Designing a nanobody against a bacterial glyoxalase-superfamily protein

A proline, followed by a strand carrying two valines and a leucine, marks the site considered here on a bacterial protein of the glyoxalase/bleomycin resistance protein/dioxygenase superfamily. All structures and binding effects described here are computed predictions, and none has been measured.

Target sequence: MTDTPLFNRLDHIAIVVRDTDHALAFYRDQLGLPVVLSEEIPSGNVRLTHLDMGNVHLQLVQPLTDDHPLNAHLAQHGEGLHHLCFQTNDVAESLAELPTRGMRAKSETPHDAPRGRKAGFIDPETTRGVVWEMTGPM

Starting nanobody sequence: EVQLVESGGGLVQAGGSLRLSCAASGSSFSVLAMGWYRQAPGKQRVVVASILINGKTYYSNSVKGRFTISRDNAKNTVYLQMNSLKPEDTAVYYCWLVTESGRRYWGQGTQVTVSS

Computed backbone of the complex, before any changes:
């Protein structure tokens, strides 16, 4: 019997920022981390920018519209940690597997991620209050 | 696996220029980004520049306006044009490559020494 973990490896740690270019003064210049990806995701109205730490990416998440849900996070908490994301080979398949492991998807269908990948959130009520995302090629 | 070979380092007077090259070779890799670190004696490695697969470039503030990163897709080679060099640019310069799967590679480094 092959035991396949749902969480293969951590893809990124997401940090909500008001303005990516301003935040890069800290993350790129003071912390010395290289920018390795920066894309706007039209369907999600965010700019996602990844900095490489060697074993994981820091993802800066900038909302691009005044009505984006992340603006409530920024108003309540300020900039800072938002979610963890693990890698999976198939996002839709992994979302469908969640109930057999006692968890629930936040949304039943994947959303768009950088580089043409897919992503999906797990309902944090089922993950002890931590916001988890998963991402993969499909 | 991926191999990175840097070249173009050397000794140069302040105000001078150097062009570093880094050739990437190997099989079965998809590039997310390439770039350069540097490490001065007794200091931590710090980022210099990155070039993303979509061609966007990012620079540390200490080199912005003086250094230019570029890539030749046909040769799978990244370059760092270093102008207006200062003694504080003296360091070992390492090329790096990050794959879409998240693996990071770098070379053995090339010495750049800027004399006053």
């Amino acid at each position: 019997m092959t035991d396949t973990p749902l969480f293969n490896r951590l893809d990124h740690i997401a940090i909500v920022v008001r303005d990516t270019d301003h935040a890069l003064a800290f993350y790129r210049d003071q912390l010395g981390l290289p920018v390795v990806l920066s894309e706007e995701i039209p369907s999600g109205n965010v700019r996602l920018t990844h900095l490489d730490m060697g074993n994981v990416h820091l993802q800066l998440v900038q909302p691009l519209t005044d009505d984006h849900p992340l603006n409530a996070h920024l108003a309540q908490h300020g900039e800072g940690l938002h979610h963890l994301c693990f890698q999976t080979n198939d996002v839709a398949e992994s979302l469908a597997e969640l109930p057999t492991r006692g968890m629930r998807a936040k949304s039943e269908t994947p959303h768009d991620a950088p580089r043409g990948r897919k992503a999906g959130f797990i309902d944090p009520e089922t993950t002890r209050g931590v916001v988890w995302e998963m991402t993969g090629p499909m | 696996e991926v191999q990175l070979v840097e070249s173009g380092g050397g000794l140069v007077q302040a105000g001078g220029s150097l062009r570093l090259s880094c050739a990437a070779s190997g099989s079965s890799f998809s590039v997310l980004a390439m770039g350069w670190y540097r490490q001065a004696p007794g200091k931590q490695r710090v980022v210099v520049a990155s070039i993303l697969i979509n061609g966007k470039t990012y620079y540390s503030n200490s080199v912005k306006g003086r250094f230019t990163i570029s890539r030749d897709n046909a040769k799978n080679t990244v370059y760092l044009q270093m102008n207006s060099l200062k003694p504080e640019d003296t360091a070992v310069y390492y090329c790096w490559l990050v794959t879409e799967s998240g693996r990071r590679y770098w070379g053995q480094g090339t010495q750049v020494t800027v004399s006053s």

Numbering runs sequentially along each chain, without an antibody scheme. The starting binder covers target P34, V35, V36 and L37 using framework residues and all three binding loops, CDR1 to CDR3. Each candidate makes one swap in the current lead, the best design so far, and is compared with it.

Q: What happens with L52→E, in the binder's CDR2?

A: The candidate ranks better and becomes the current lead. Leucine lies along target V35 to S38. Glutamate still rests against V36 and L37 but adds a hydrogen bond to the S38 backbone, as do binder K56 and Y58. These bonds plausibly outweigh Y58's lost contacts with target L24 and R47.

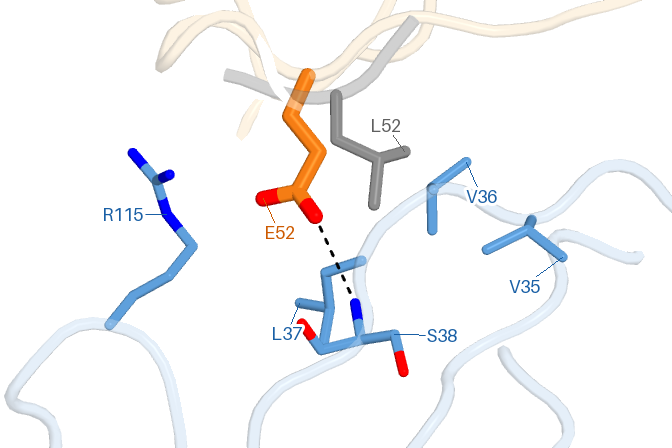
L52→E beside target V35 to S38, with the old side chain gray, the new one orange and target residues blue. Here and below, any dashes link polar atoms that lie close in one sampled model; only those that persist from model to model count as bonds in the text.

Q: How does S50→F, also in CDR2, fare?

A: The modelled interaction gets far weaker. Serine hydrogen-bonds to the backbone of target V35, whereas phenylalanine meets R28, G32, L33 and P34 with the binder in a different pose. The ring cannot make that bond and is probably too bulky for the original fit.

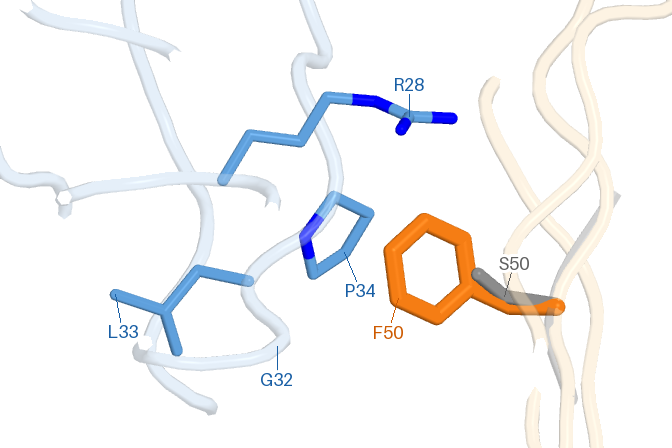
S50→F near target R28 and G32 to P34, with the old binder laid onto the new pose.

Q: What does Y58→H do in CDR2?

A: It ranks better and is carried forward. Tyrosine touches target V35 and S38 and bonds to the S38 backbone, while histidine keeps only the V35 contact. The contacts do not explain the gain.

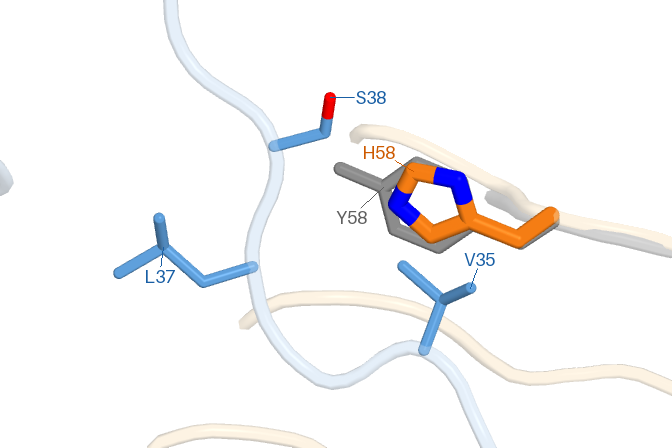
Y58→H beside target V35, L37 and S38.

Q: What follows from G102→K in CDR3?

A: The modelled interaction gets stronger, and lysine joins the current lead. Glycine only grazes target G54. Lysine reaches N55, V56 and H57 and forms a salt bridge with D11, while binder framework residue Y37 gains contact with target G32. Pairing with a previously unused acidic side chain likely helps.

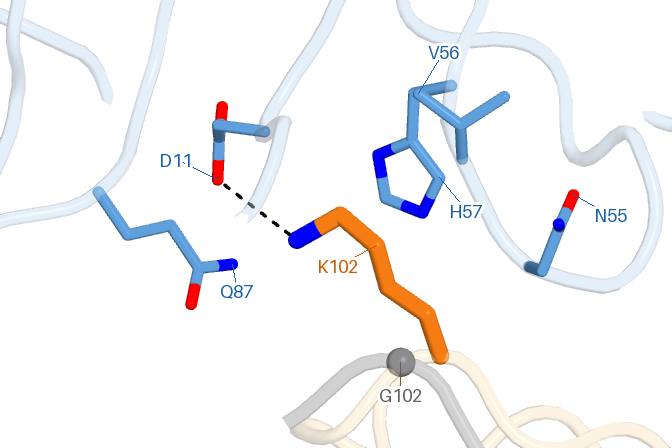
G102→K among target D11, N55, V56 and H57.

Q: How does H58→L in CDR2 compare?

A: It ranks far worse, so histidine stays. Both side chains sit against target V35, but with leucine, binder framework residue N61 loses its hydrogen bonds to target R28 and D29. The cost may therefore come from disturbing the neighbouring polar contacts.

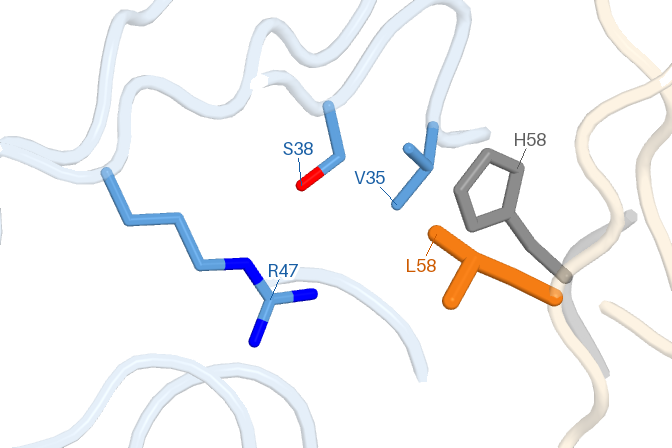
H58→L near target V35, S38 and R47.

Q: What is the effect of R104→L in CDR3?

A: The modelled interaction weakens. Arginine forms a salt bridge with target D52, which the shorter, uncharged leucine scarcely reaches. Binder Y37 also loses its packing and hydrogen bond with target G32. The missing charge pair is a likely cause.

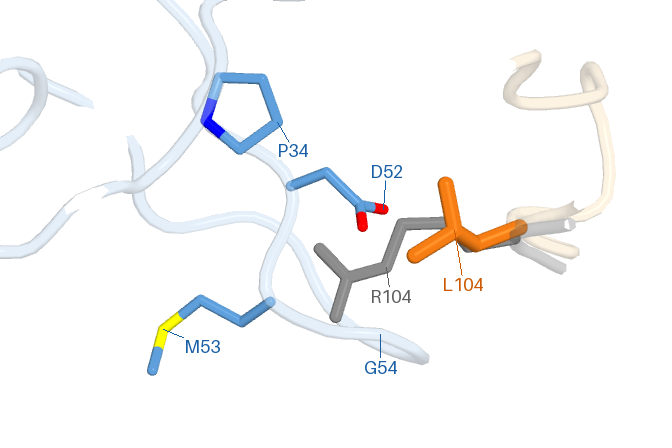
R104→L near target D52, M53 and G54.

Q: Where does S50→E in CDR2 place the design?

A: This candidate ranks worse. Glutamate preserves the bond to the target V35 backbone, lies against P34 and V35, and adds a salt bridge to R28. However, binder Y59 and N61 lose their hydrogen bonds to that arginine, and binder L32 loses contact with target R115. The longer side chain seems to disrupt more than it contributes.

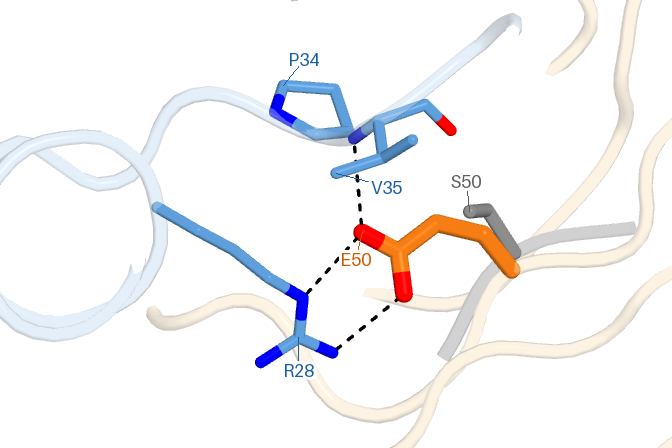
S50→E beside target R28, P34 and V35.

Q: What comes of E52→I in CDR2?

A: The result is a far weaker modelled interaction. Isoleucine still touches target V36 and L37 but cannot hydrogen-bond to the S38 backbone. Binder K56 loses its bond there too, and binder Y37 and K102 give up some packing. Hydrophobic contact alone appears a poor substitute for glutamate's polar link.

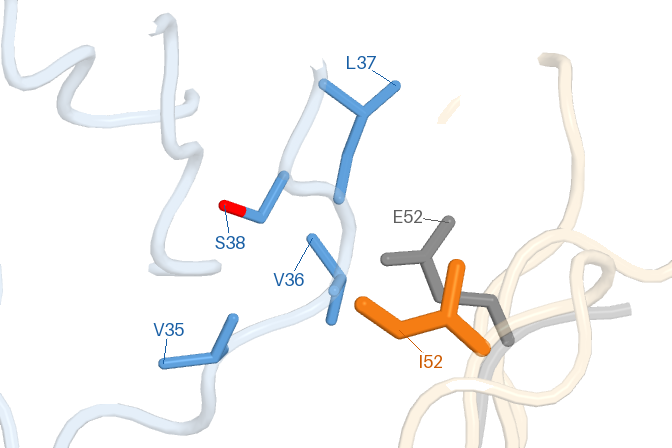
E52→I along target V35 to S38.

Q: How does the design respond to I53→V in CDR2?

A: It ranks about the same, and the current lead keeps isoleucine. Either side chain merely brushes target R115, so removing one carbon probably changes little at the interface.

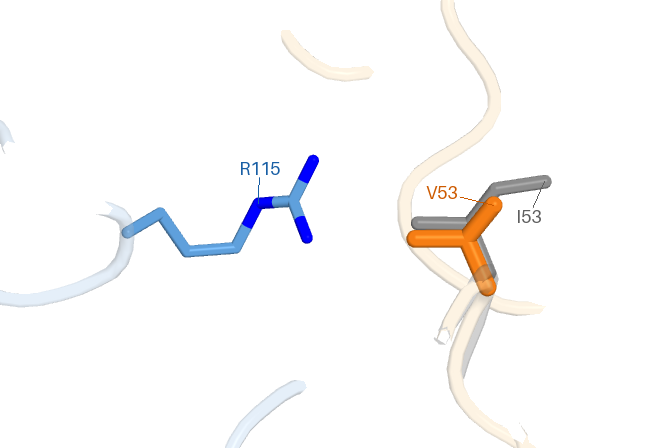
I53→V near target R115.

Q: What happens with E52→F in CDR2?

A: It ranks far worse. Phenylalanine spreads over target V35 to S38, much as the starting leucine does, but lacks glutamate's hydrogen bond. Binder Y59 and N61 also lose their bonds to target R28, and binder V47 leaves target L33. Covering more of the strand apparently cannot offset these losses.

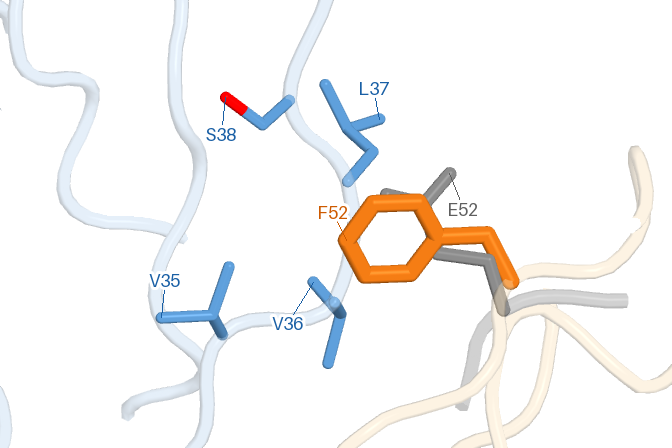
E52→F along target V35 to S38.

Q: How does E52→Y fare at the same position?

A: The modelled interaction becomes much weaker. The binder adopts another pose, in which tyrosine meets target P99 and R104 and bonds to the target A105 backbone, replacing glutamate's contacts with V36, L37 and S38. This suggests that a hydroxyl on a bulky ring cannot stand in for the carboxylate.

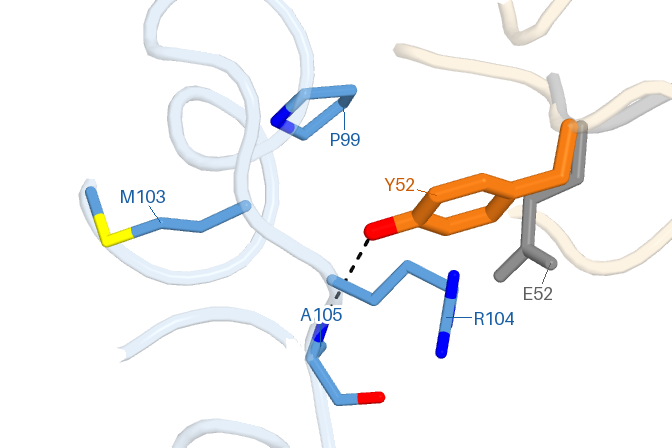
E52→Y near target P99, R104 and A105, with the old binder laid onto the new pose.

Q: What does K102→R do in CDR3?

A: The ranking is essentially unchanged, and lysine stays. Arginine retains the salt bridge to target D11 and the contact with H57, but gives up N55 and V56 and comes near the like-charged target R117. Contacts elsewhere are both gained and lost. The shared positive charge seems to be what counts.

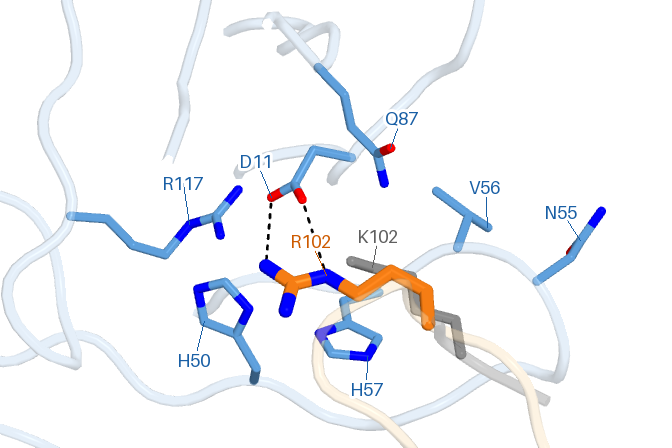
K102→R among target D11, H57 and R117.

Q: What is the effect of K56→N in CDR2?

A: The modelled interaction holds about level, and the swap is not kept. Lysine bonds to the backbone of target S38, whereas asparagine hardly reaches that residue. This particular bond therefore looks dispensable.

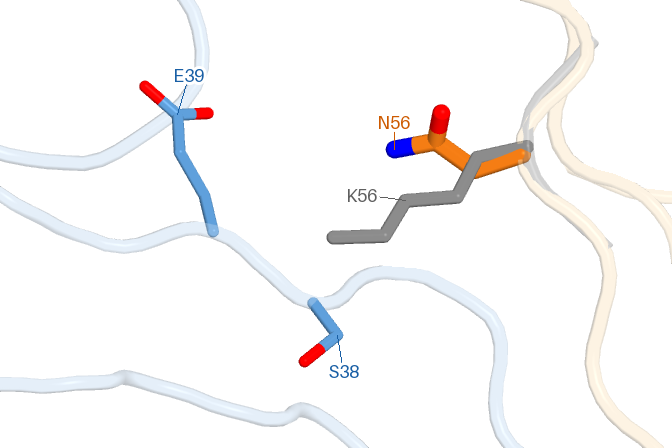
K56→N near target S38 and E39.

Q: What follows from E52→K in CDR2?

A: The candidate ranks far worse. Glutamate has a defined place against target V36, L37 and S38, but the lysine variant cannot be positioned reliably. Reversing the charge may upset the hydrogen bonding there, though no dependable contacts are available to support that idea.

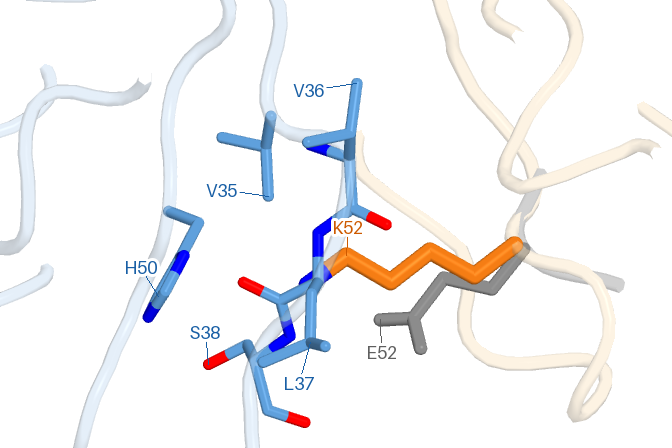
E52→K near target V35 to S38, with the variant laid onto the earlier design's pose.

Q: How does R104→Y in CDR3 compare?

A: It ranks worse. Tyrosine makes only glancing contact with target D52 in place of arginine's salt bridge, and binder Y37 loses its packing against target G32. As with leucine, the absent positive charge is the probable reason.

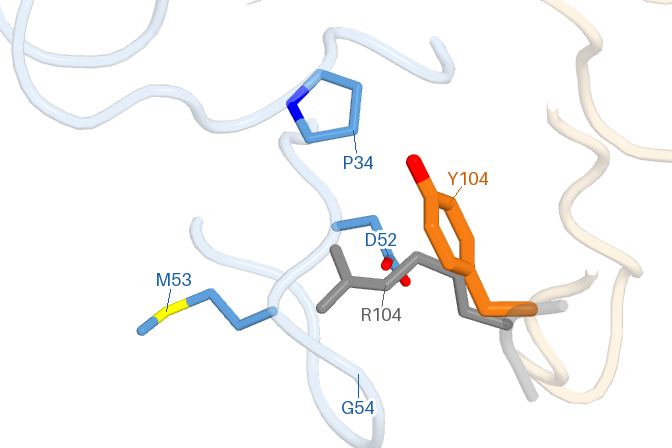
R104→Y near target D52, M53 and G54.

Q: What comes of R104→K at the same position?

A: It ranks about level with the current lead, which keeps arginine. Lysine maintains the salt bridge to target D52. Binder Y37 again loses its packing against target G32, this time without evident cost, which points to charge as the reason leucine and tyrosine fall short.

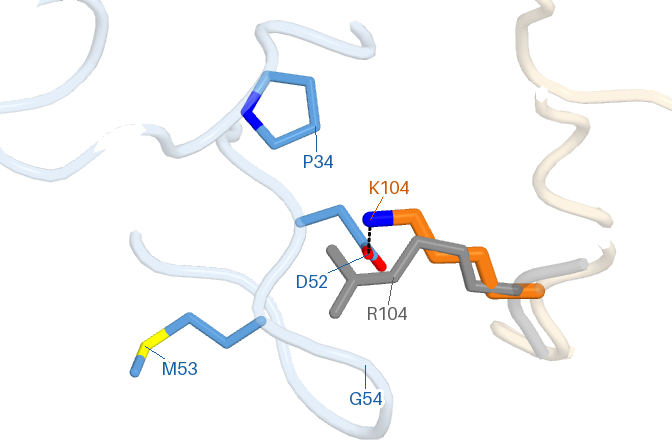
R104→K near target D52, M53 and G54.

The best design overall carries L52→E, Y58→H and G102→K. It ranks far better than the starting nanobody, and its interface is predicted with confidence.

Final sequence: EVQLVESGGGLVQAGGSLRLSCAASGSSFSVLAMGWYRQAPGKQRVVVASIEINGKTHYSNSVKGRFTISRDNAKNTVYLQMNSLKPEDTAVYYCWLVTESKRRYWGQGTQVTVSS

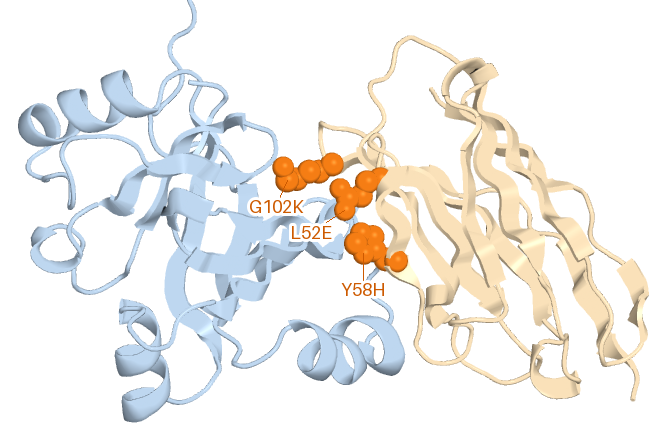
The whole final complex, with the target pale blue, the binder pale orange and the side chains from L52→E, Y58→H and G102→K as orange spheres.

Against this target, the predictions favor a hydrophobic centre bordered by well-placed polar groups. Binder L32, A33, V47, W96 and V98 cover the patch around target P34 and V36, although no swap tests them. Along the strand, the preferred binder residues are a small serine at 50, bonding to the target V35 backbone, glutamate at 52, bonding to the target S38 backbone, and histidine at 58. In CDR3, the predictions favor lysine or arginine at both 102 and 104, paired with target D11 and D52 respectively.

Binder positions 53 and 56 tolerate the swaps tried. The choices predicted to weaken binding are larger side chains at 50, hydrophobic, aromatic or positive ones at 52, leucine at 58 and uncharged ones at 104. Several weaker candidates also lose hydrogen bonds from binder Y59 or N61 to target R28, so those bonds appear worth preserving.